The target was a steroid Delta-isomerase from Chloroflexota, possibly a single domain of the protein, and the binder was an antibody Fv with a heavy and a light chain. The site spanned several helices and neighbouring loops.

Target sequence: MNESIARAWLGQLARAWKTQDADAMAELFTDDATDQTDPFKPPVRGKENLRQGFAWWMRDQRDIHITIGQVDVIGNRFYAEIDSSWTVVSSGEKIQERGLLVCDLEENKARTMREFWKTHKG

Starting design: VH: EVQLVESGGGLIQPGGSLRLSCAASGLTFKEYFMSWVRQAPGKGLEWVSVIDDKGKTNYADSVKGRFTISRDNSKNTLYLQMNSLRAEDTAVYYCAREIRYFDSWGQGTLVTVSS VL: DIQMTQSPSSLSASVGDRVTITCQASQDFYYPLNWYQQKPGKAPKLLIYDASIRHTGVPSRFSGSGSGTDFTFTISSLQPEDIATYYCQQLGSRSSTFGQGTRLEIK

In silico complex, binder last:
């Protein structure tokens, strides 16, 4: 895997997120994939569970903006700086997140993703 | 002040058809999922159907193939087309706004399926 | 599909009592469980979302807890106006399942 492949995968993730397309987002993952959204909690396991979680989180977001920063590749794993922001539909509150995605890819699909975010309100 | 007002309920014979409407105000209607939930007399709540903000739908098994949910975002209106009605479809039908929970509900409209 | 089983189906308690209602899922799920109150002749009202978060304006005597398959809803000190039927709800991406309900009466 190289940086170009990682950035292509990240581009598809960002597009699916901005369009709130949970089906498209889930197709970026293998059938047995995991996504750990909180380092203190067990990961979500399996593509169908990931799809439902993505849909659930994204339905409370609007005005989604995503910026991909530095991307570093080691073997089949990439590390990507990512900034995101949105407005919470239920409250009108504006959220900004800055963080790191760590993904292991298998044939252009993620088998594991780990997310590390710092969240700012306002 | 979100308001949801259902209409179109009434008495219908088995095998008949009926169309329910839910008029919404006080919200940016197109941004939300909308659901129908029904409650037979003296019974619990039963989810019936959902339509998402992109028009994608799903149905409870008990109504699949007979009911069709739709929305008209230009009129802020949700619909439920009910065909091949059966006695067990007798219920009060509520529409509800869905985010990660149902936070706004209409008052309900009664559908009675009886010969 | 996930089945939601509430216990008990009905109960009677005195003003001031602690009331506990449970909801059990047939399998693990990774999404919030919500609790609703329904008074006779009225639409349901959201009380608790995401298992434990009180909706705006809900009195502090109402609380929820739990995770995985086992969830608990508690009224810490029952009031006369709490006579209602209570429902748990699992909400999927484009699906929902309610528990069968728990009818609460004042003794």
């Amino acid at each position: 895997m190289n940086e170009s492949i990682a950035r292509a995968w990240l581009g598809q993730l960002a597009r699916a997120w901005k369009t709130q397309d949970a089906d498209a987002m889930a197709e970026l993952f293998t059938d047995d994939a995991t996504d750990q959204t909180d380092p203190f909690k067990p990961p979500v396991r399996g593509k169908e569970n990931l799809r439902q979680g993505f849909a659930w989180w994204m339905r409370d977001q609007r005005d989604i903006h995503i910026t991909i920063g530095q991307v570093d590749v080691i073997g089949n794993r990439f590390y990507a700086e990512i900034d995101s922001s949105w407005t919470v539909v239920s409250s009108g509150e504006k959220i900004q997140e800055r963080g790191l995605l760590v993904c292991d890819l298998e044939e252009n699909k993620a088998r594991t993703m780990r997310e590390f975010w710092k969240t700012h309100k306002g | 002040e979100v308001q949801l007002v259902e209409s179109g309920g009434g008495l219908i014979q088995p095998g008949g058809s009926l169309r329910l409407s839910c008029a919404a105000s006080g919200l940016t209607f197109k941004e939300y999922f909308m659901s129908w939930v029904r409650q037979a007399p003296g019974k619990g709540l039963e989810w019936v159907s959902v339509i998402d903000d992109k028009g994608k739908t799903n149905y409870a098994d008990s109504v699949k193939g007979r009911f069709t949910i739709s929305r008209d975002n230009s009129k802020n209106t949700l619909y439920l087309q009910m065909n091949s009605l059966r006695a067990e479809d007798t219920a009060v039908y509520y529409c509800a706004r869905e985010i990660r929970y149902f936070d706004s509900w209409g008052q309900g409209t009664l559908v009675t399926v009886s010969s | 599909d996930i089945q939601m089983t509430q216990s008990p189906s009905s109960l009677s308690a005195s003003v001031g009592d602690r009331v506990t209602i449970t909801c059990q899922a047939s399998q693990d799920f990774y999404y919030p469980l919500n609790w609703y109150q329904q008074k006779p002749g009225k639409a349901p009202k959201l009380l608790i979302y995401d298992a434990s978060i009180r909706h705006t304006g809900v009195p502090s005597r109402f609380s929820g807890s739990g995770s995985g398959t086992d969830f608990t809803f508690t009224i810490s000190s029952l009031q006369p106006e709490d006579i209602a039927t209570y429902y748990c709800q699992q909400l999927g991406s484009r699906s929902s399942t309610f528990g069968q309900g728990t009818r609460l009466e004042i003794k």

Numbering is sequential along each chain, not by an antibody scheme. The site centred on a helical stretch of the target carrying Gln52, Gly53, Trp56, Arg59 and Asp60, with Asp23, Val44, Val89 and Ser90 around it. Nothing was measured experimentally; all structures and binding effects were computational predictions.

The first variant made the change P32S in light CDR1, where the proline rested against the target's Trp56. It was predicted to be beneficial and became the best design so far. The serine only grazed Trp56, but light Phe29 gained contact with the target's Asn49 and Gln52, and heavy Tyr101 hydrogen-bonded to the backbone of the target's Ser90, while a few other contacts disappeared. Removing the rigid proline may have let the loop settle differently.

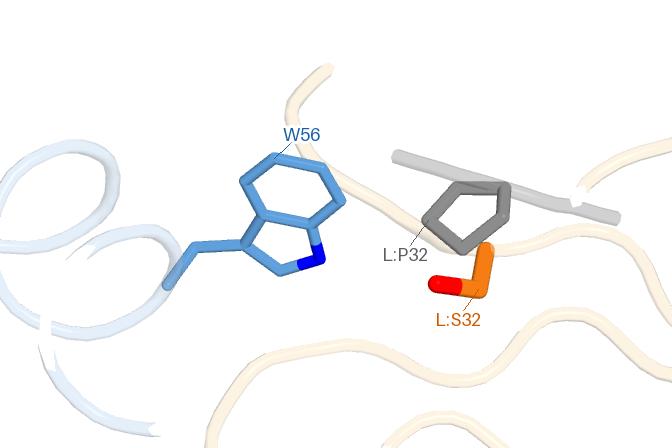
Light P32S is shown beside target Trp56, with the old side chain in gray, the new one in orange and the target in blue. Dashes in these pictures mark polar contacts in a single prediction; only those that persist from model to model count as bonds in the text.

Light Y49K replaced a framework tyrosine that only brushed the target's Ser90. This variant scored below the best design so far and was dropped. It could not be placed reliably on the target, and so faint a contact did not explain the loss. The ring may have supported the neighbouring loops.

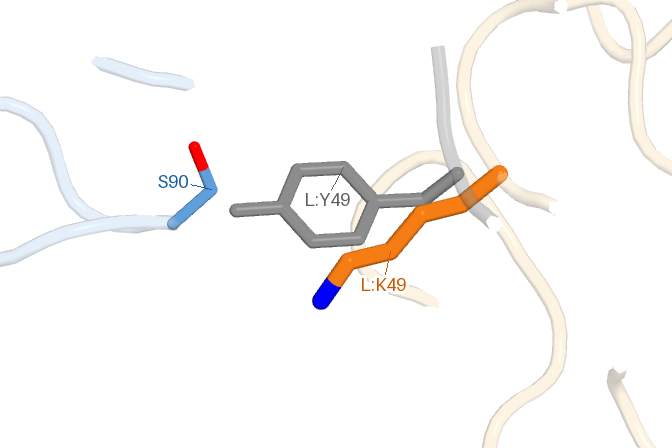
Light Y49K is shown with target Ser90.

In heavy CDR1, F33D put an aspartate where a phenylalanine lay against the target's Arg59. The change was predicted to impair binding and was not kept. No dependable bound structure emerged. Although aspartate can pair with arginine, this position probably benefited more from a broad aromatic face than from a short, charged group.

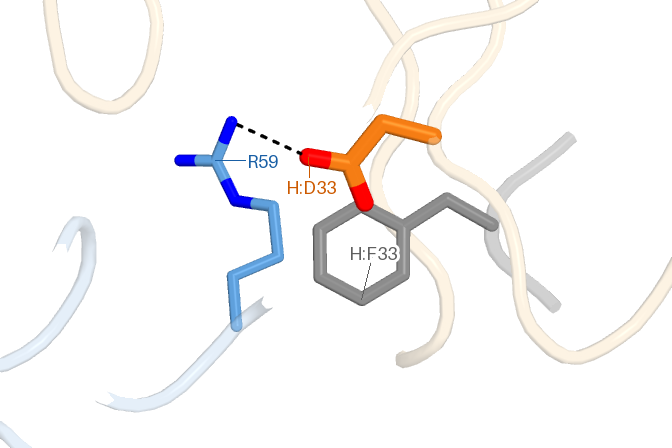
Heavy F33D is shown with target Arg59.

Light Y30T shortened a tyrosine that touched the target's Val44, Gly53, Trp56 and Trp57. It was predicted to be strongly deleterious and was discarded. The binding mode became uncertain, plausibly because threonine was too small to cover this largely nonpolar patch.

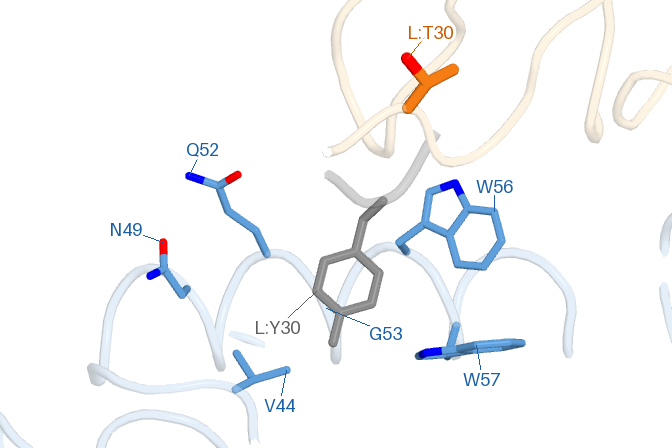
Light Y30T is shown with target Val44, Asn49, Gln52, Gly53, Trp56 and Trp57.

Light R94W altered a CDR3 arginine that had no consistent target contact at that stage. The variant scored far below the best design so far and was set aside. Its placement was unresolved, and the arginine's contacts offered no explanation. Either the lost charge or the added bulk could have mattered.

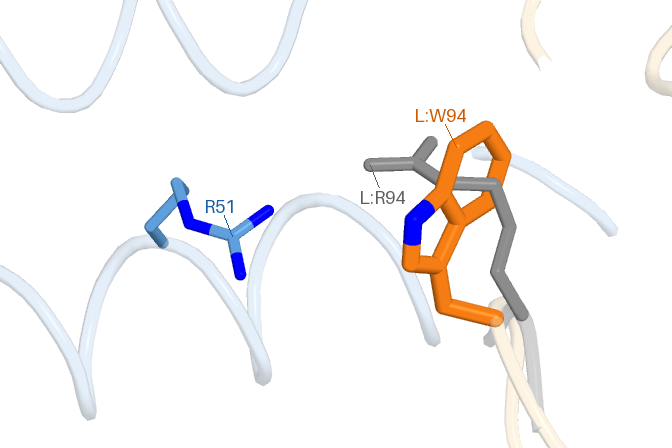
Light R94W is shown with target Arg51.

Two heavy CDR3 changes came together, I99V and Y101W. The isoleucine touched the target's Val89 and Ser90 and hydrogen-bonded through its backbone to Arg59, while the tyrosine hydrogen-bonded to the backbone of Ser90. The pair was predicted to be deleterious and was not carried forward. No reliable complex was obtained. Valine offered less nonpolar surface and tryptophan lacked the tyrosine hydroxyl, but their effects could not be separated.

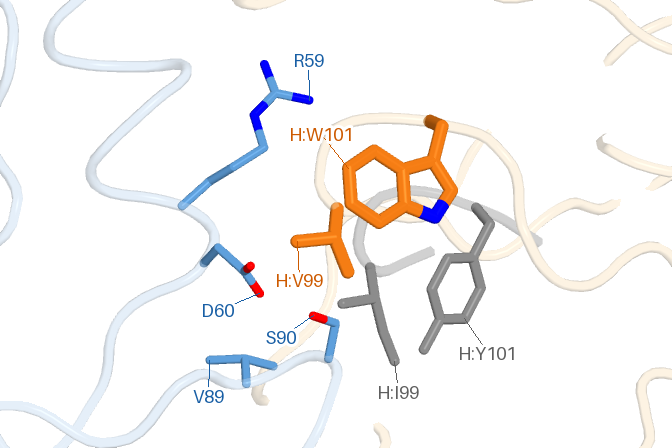
Heavy I99V and Y101W are shown with target Arg59, Asp60, Val89 and Ser90.

Light G92Y added a large ring to a CDR3 position whose backbone hydrogen-bonded to the target's Arg59. It was predicted to impair binding severely, so the glycine stayed. The variant had no well-defined position on the target. Tyrosine may have crowded the interface or disfavoured the backbone shape needed for that bond.

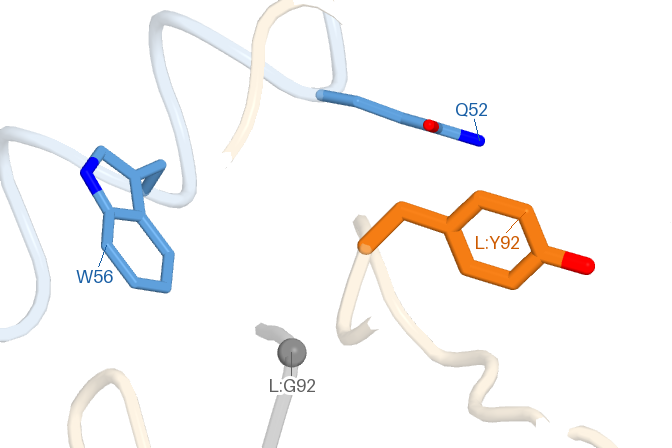
Light G92Y is shown with target Gln52 and Trp56.

The next variant combined heavy F33Y with light S32G. The phenylalanine lay against the target's Arg59, and the serine grazed its Trp56. Together the changes scored above the best design so far, and both were kept. The new residues made much the same contacts, but the antibody shifted on the target. Heavy Tyr32 regained the target's Val89, and light Tyr30 reached the target's Asn49 and hydrogen-bonded to the backbone of its Arg45. Heavy Arg100 and Tyr101 lost hydrogen bonds to the target backbone. The shift may have improved the overall fit, though neither change could be credited alone.

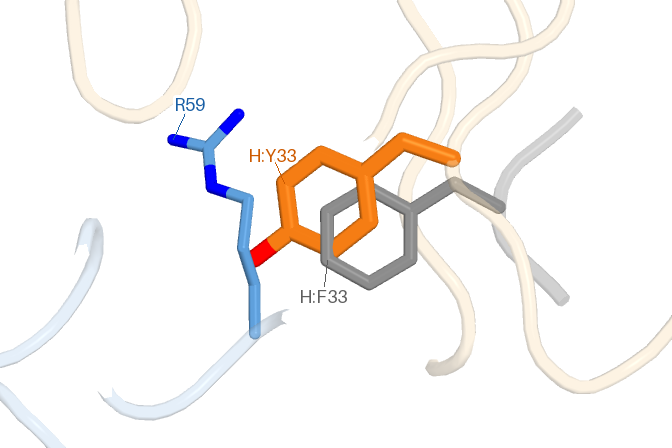
Heavy F33Y is shown with target Arg59.

Heavy R100W replaced a CDR3 arginine that leaned on the target's Trp56 and Asp60 and formed a salt bridge with the latter. The result scored far below the best design so far, and the arginine was retained. No trustworthy arrangement of the complex was found. Tryptophan could supply surface but no positive charge, so it probably left Asp60 without a suitable partner.

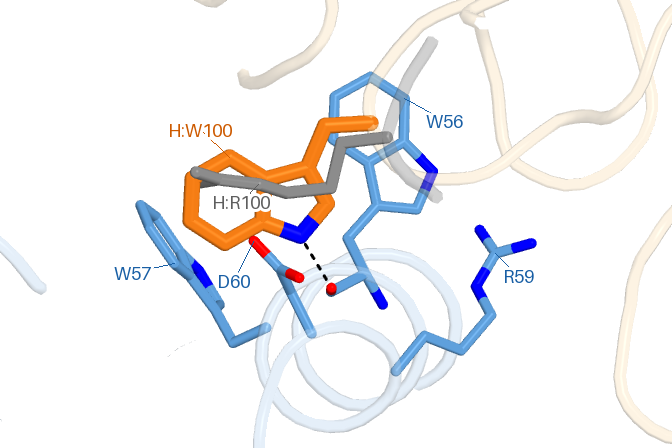
Heavy R100W is shown with target Trp56, Trp57, Arg59 and Asp60.

In light CDR3, S93L enlarged a serine that made only glancing contact with the target's Arg51, Gln52, Ala55 and Arg59. This change was predicted to improve binding and joined the best design so far. The leucine settled against Arg51 and Gln52. Both have hydrocarbon stems beneath their polar tips, which a longer nonpolar side chain could plausibly cover better than serine.

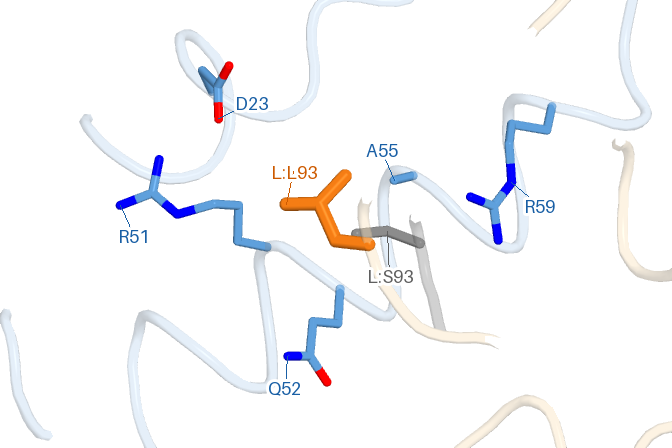
Light S93L is shown with target Asp23, Arg51, Gln52, Ala55 and Arg59.

Heavy I99T was then paired with light S52D. The isoleucine touched the target's Arg59 and Ser90 and kept its backbone bond to Arg59, whereas the serine, in CDR2, had no lasting target contact. The combination was predicted to be strongly deleterious and was dropped. Threonine preserved the backbone bond but not the packing, and the aspartate found no partner. Heavy Tyr32 also lost the target's Arg62, and heavy Lys54 lost its Asp21. Reduced nonpolar contact was a plausible cause, although the added negative charge could have contributed.

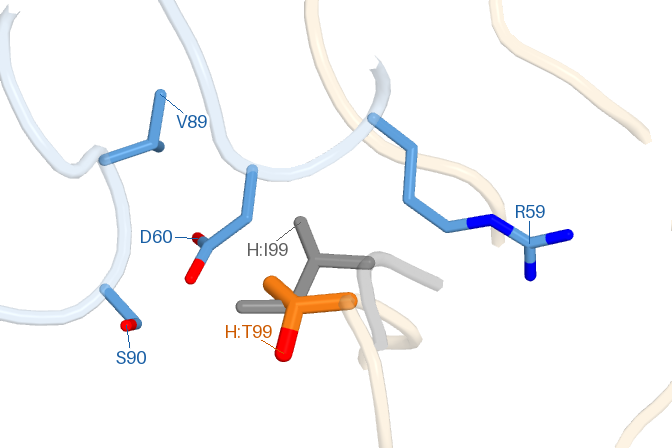
Heavy I99T is shown with target Arg59, Asp60, Val89 and Ser90.

Another variant joined heavy E31D to light S52D. The glutamate held the target's Arg62 through a salt bridge, a backbone hydrogen bond and close packing, while the serine had no regular partner. This pair scored far below the best design so far and was not adopted. Heavy Asp31 kept both polar interactions, but neither it nor heavy Tyr32 now lay against Arg62. Heavy Arg100 gained contact with the target's Arg59, and light Asp52 again stayed unengaged. Glutamate's extra length may have mattered, but S52D had now appeared in two large losses and remained a possible cause.

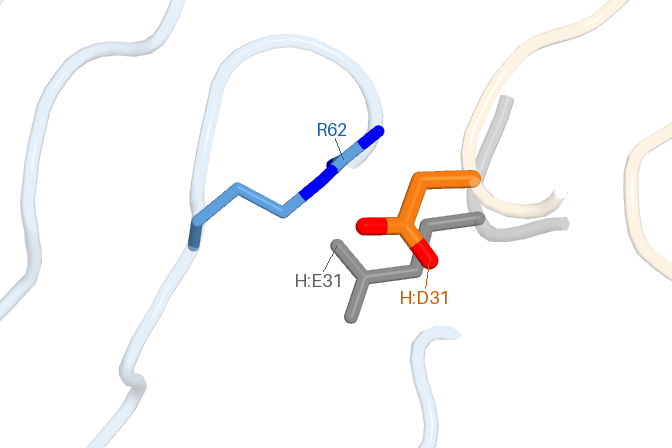
Heavy E31D is shown with target Arg62.

Heavy N58Y and heavy I99T changed a CDR2 asparagine with no stable target contact and the isoleucine lying against the target's Arg59 and Ser90. They were predicted to impair binding, and neither was kept. The tyrosine made no steady contact, while the threonine retained the backbone bond and touched the target's Asp60 and Ser90. Heavy Tyr32 gained interactions with the target's Val89 and Ser90 but left its Arg62, and heavy Glu31 and Lys54 lost hydrogen bonds to the target's Arg62 and Thr19, respectively. The gains apparently did not offset the losses.

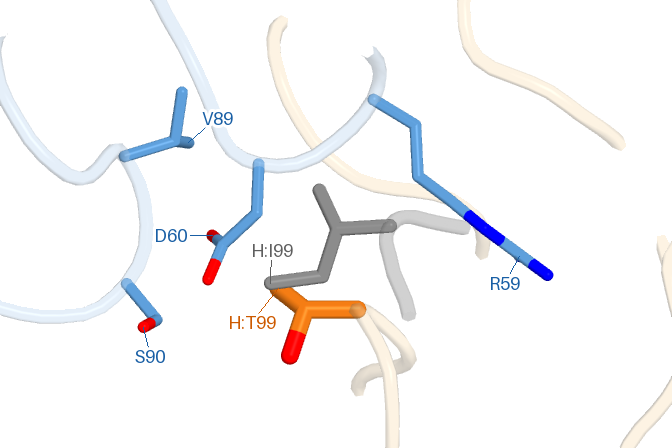
Heavy I99T is shown among target Arg59, Asp60, Val89 and Ser90.

Heavy I99T was also combined with light L91I, altering that same isoleucine and a CDR3 leucine that skimmed the target's Arg59. The variant was predicted to be strongly deleterious and was discarded. Light Ile91 reached the target's Trp56, but heavy Thr99 kept only its backbone bond. The target's Arg62 again lost its hydrogen bond with heavy Glu31 and its contact with heavy Tyr32. That tyrosine contact vanished in every variant containing I99T, suggesting that the isoleucine helped position heavy CDR1, although the change was never tested alone.

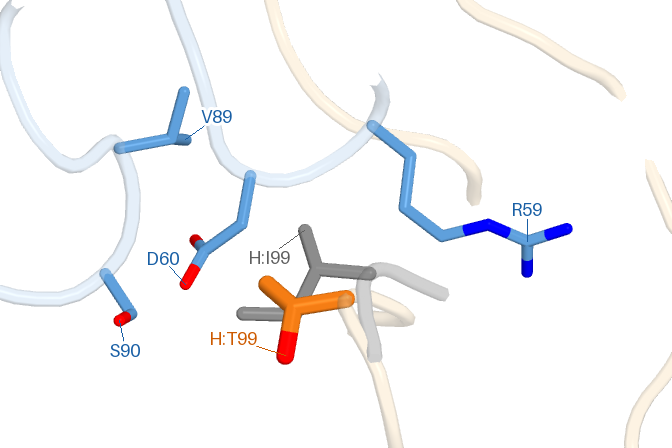
Heavy I99T is shown beside target Arg59, Asp60, Val89 and Ser90.

Light G32P restored the starting proline in place of a glycine that scarcely reached the target's Trp56. It scored far below the best design so far, and the glycine remained. Proline rested against Trp56 again and light Tyr31 regained the target's Gln52, but heavy Glu31 lost its salt bridge, hydrogen bond and packing with the target's Arg62. A closer local fit on the light chain may thus have held the antibody in an orientation that cost the heavy chain more.

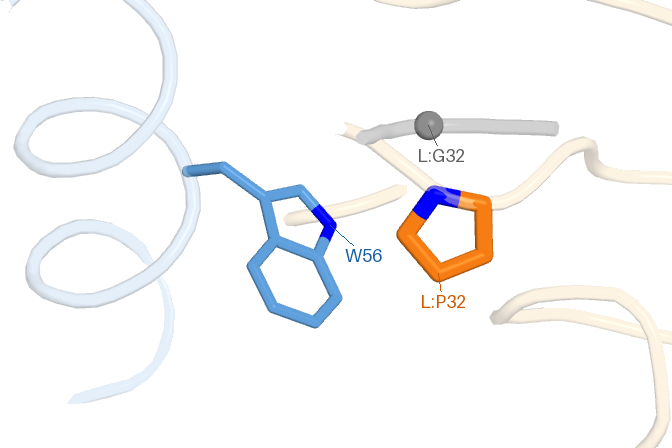
Light G32P is shown with target Trp56.

The best design overall carried heavy F33Y, light P32G and light S93L. It scored far above the starting design, and its interface was predicted with moderate confidence.

Final design: VH: EVQLVESGGGLIQPGGSLRLSCAASGLTFKEYYMSWVRQAPGKGLEWVSVIDDKGKTNYADSVKGRFTISRDNSKNTLYLQMNSLRAEDTAVYYCAREIRYFDSWGQGTLVTVSS VL: DIQMTQSPSSLSASVGDRVTITCQASQDFYYGLNWYQQKPGKAPKLLIYDASIRHTGVPSRFSGSGSGTDFTFTISSLQPEDIATYYCQQLGLRSSTFGQGTRLEIK

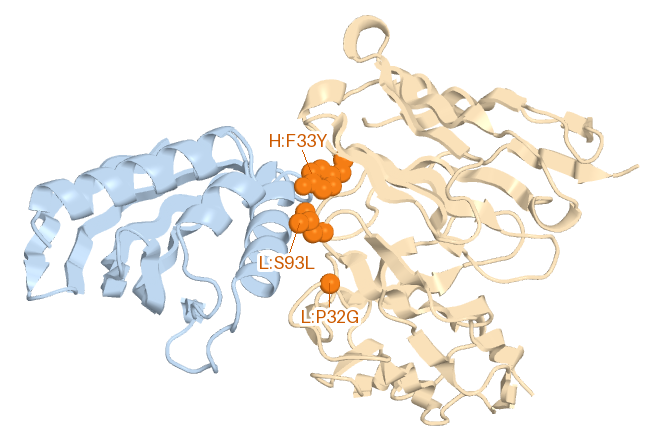
The final complex is shown with the target in pale blue, the binder in pale orange and the side chains that differ from the start as orange spheres.

The predictions favoured a binder that surrounded the target's Arg59 with an aromatic ring at heavy 33, a salt bridge from heavy Glu98, and backbone hydrogen bonds from heavy Ile99 and light Gly92. They also favoured heavy Arg100 against the target's Trp56 and Asp60, light Tyr30 and Tyr31 over the patch around its Val44 and Gly53, and leucine at light 93 against its Arg51 and Gln52. Around this core, heavy Glu31 and Tyr32 held the target's Arg62, while heavy Lys56 and, in the final model, light Arg94 paired with its Asp23.

The predictions disfavoured proline at light 32, aromatic replacements at light 92, light 94 and heavy 100, and the polar replacements tried for the rings at heavy 33, light 30 and light 49. Shorter side chains at heavy 31 and 99 and aspartate at light 52 also looked unpromising, although they were seen only alongside other changes.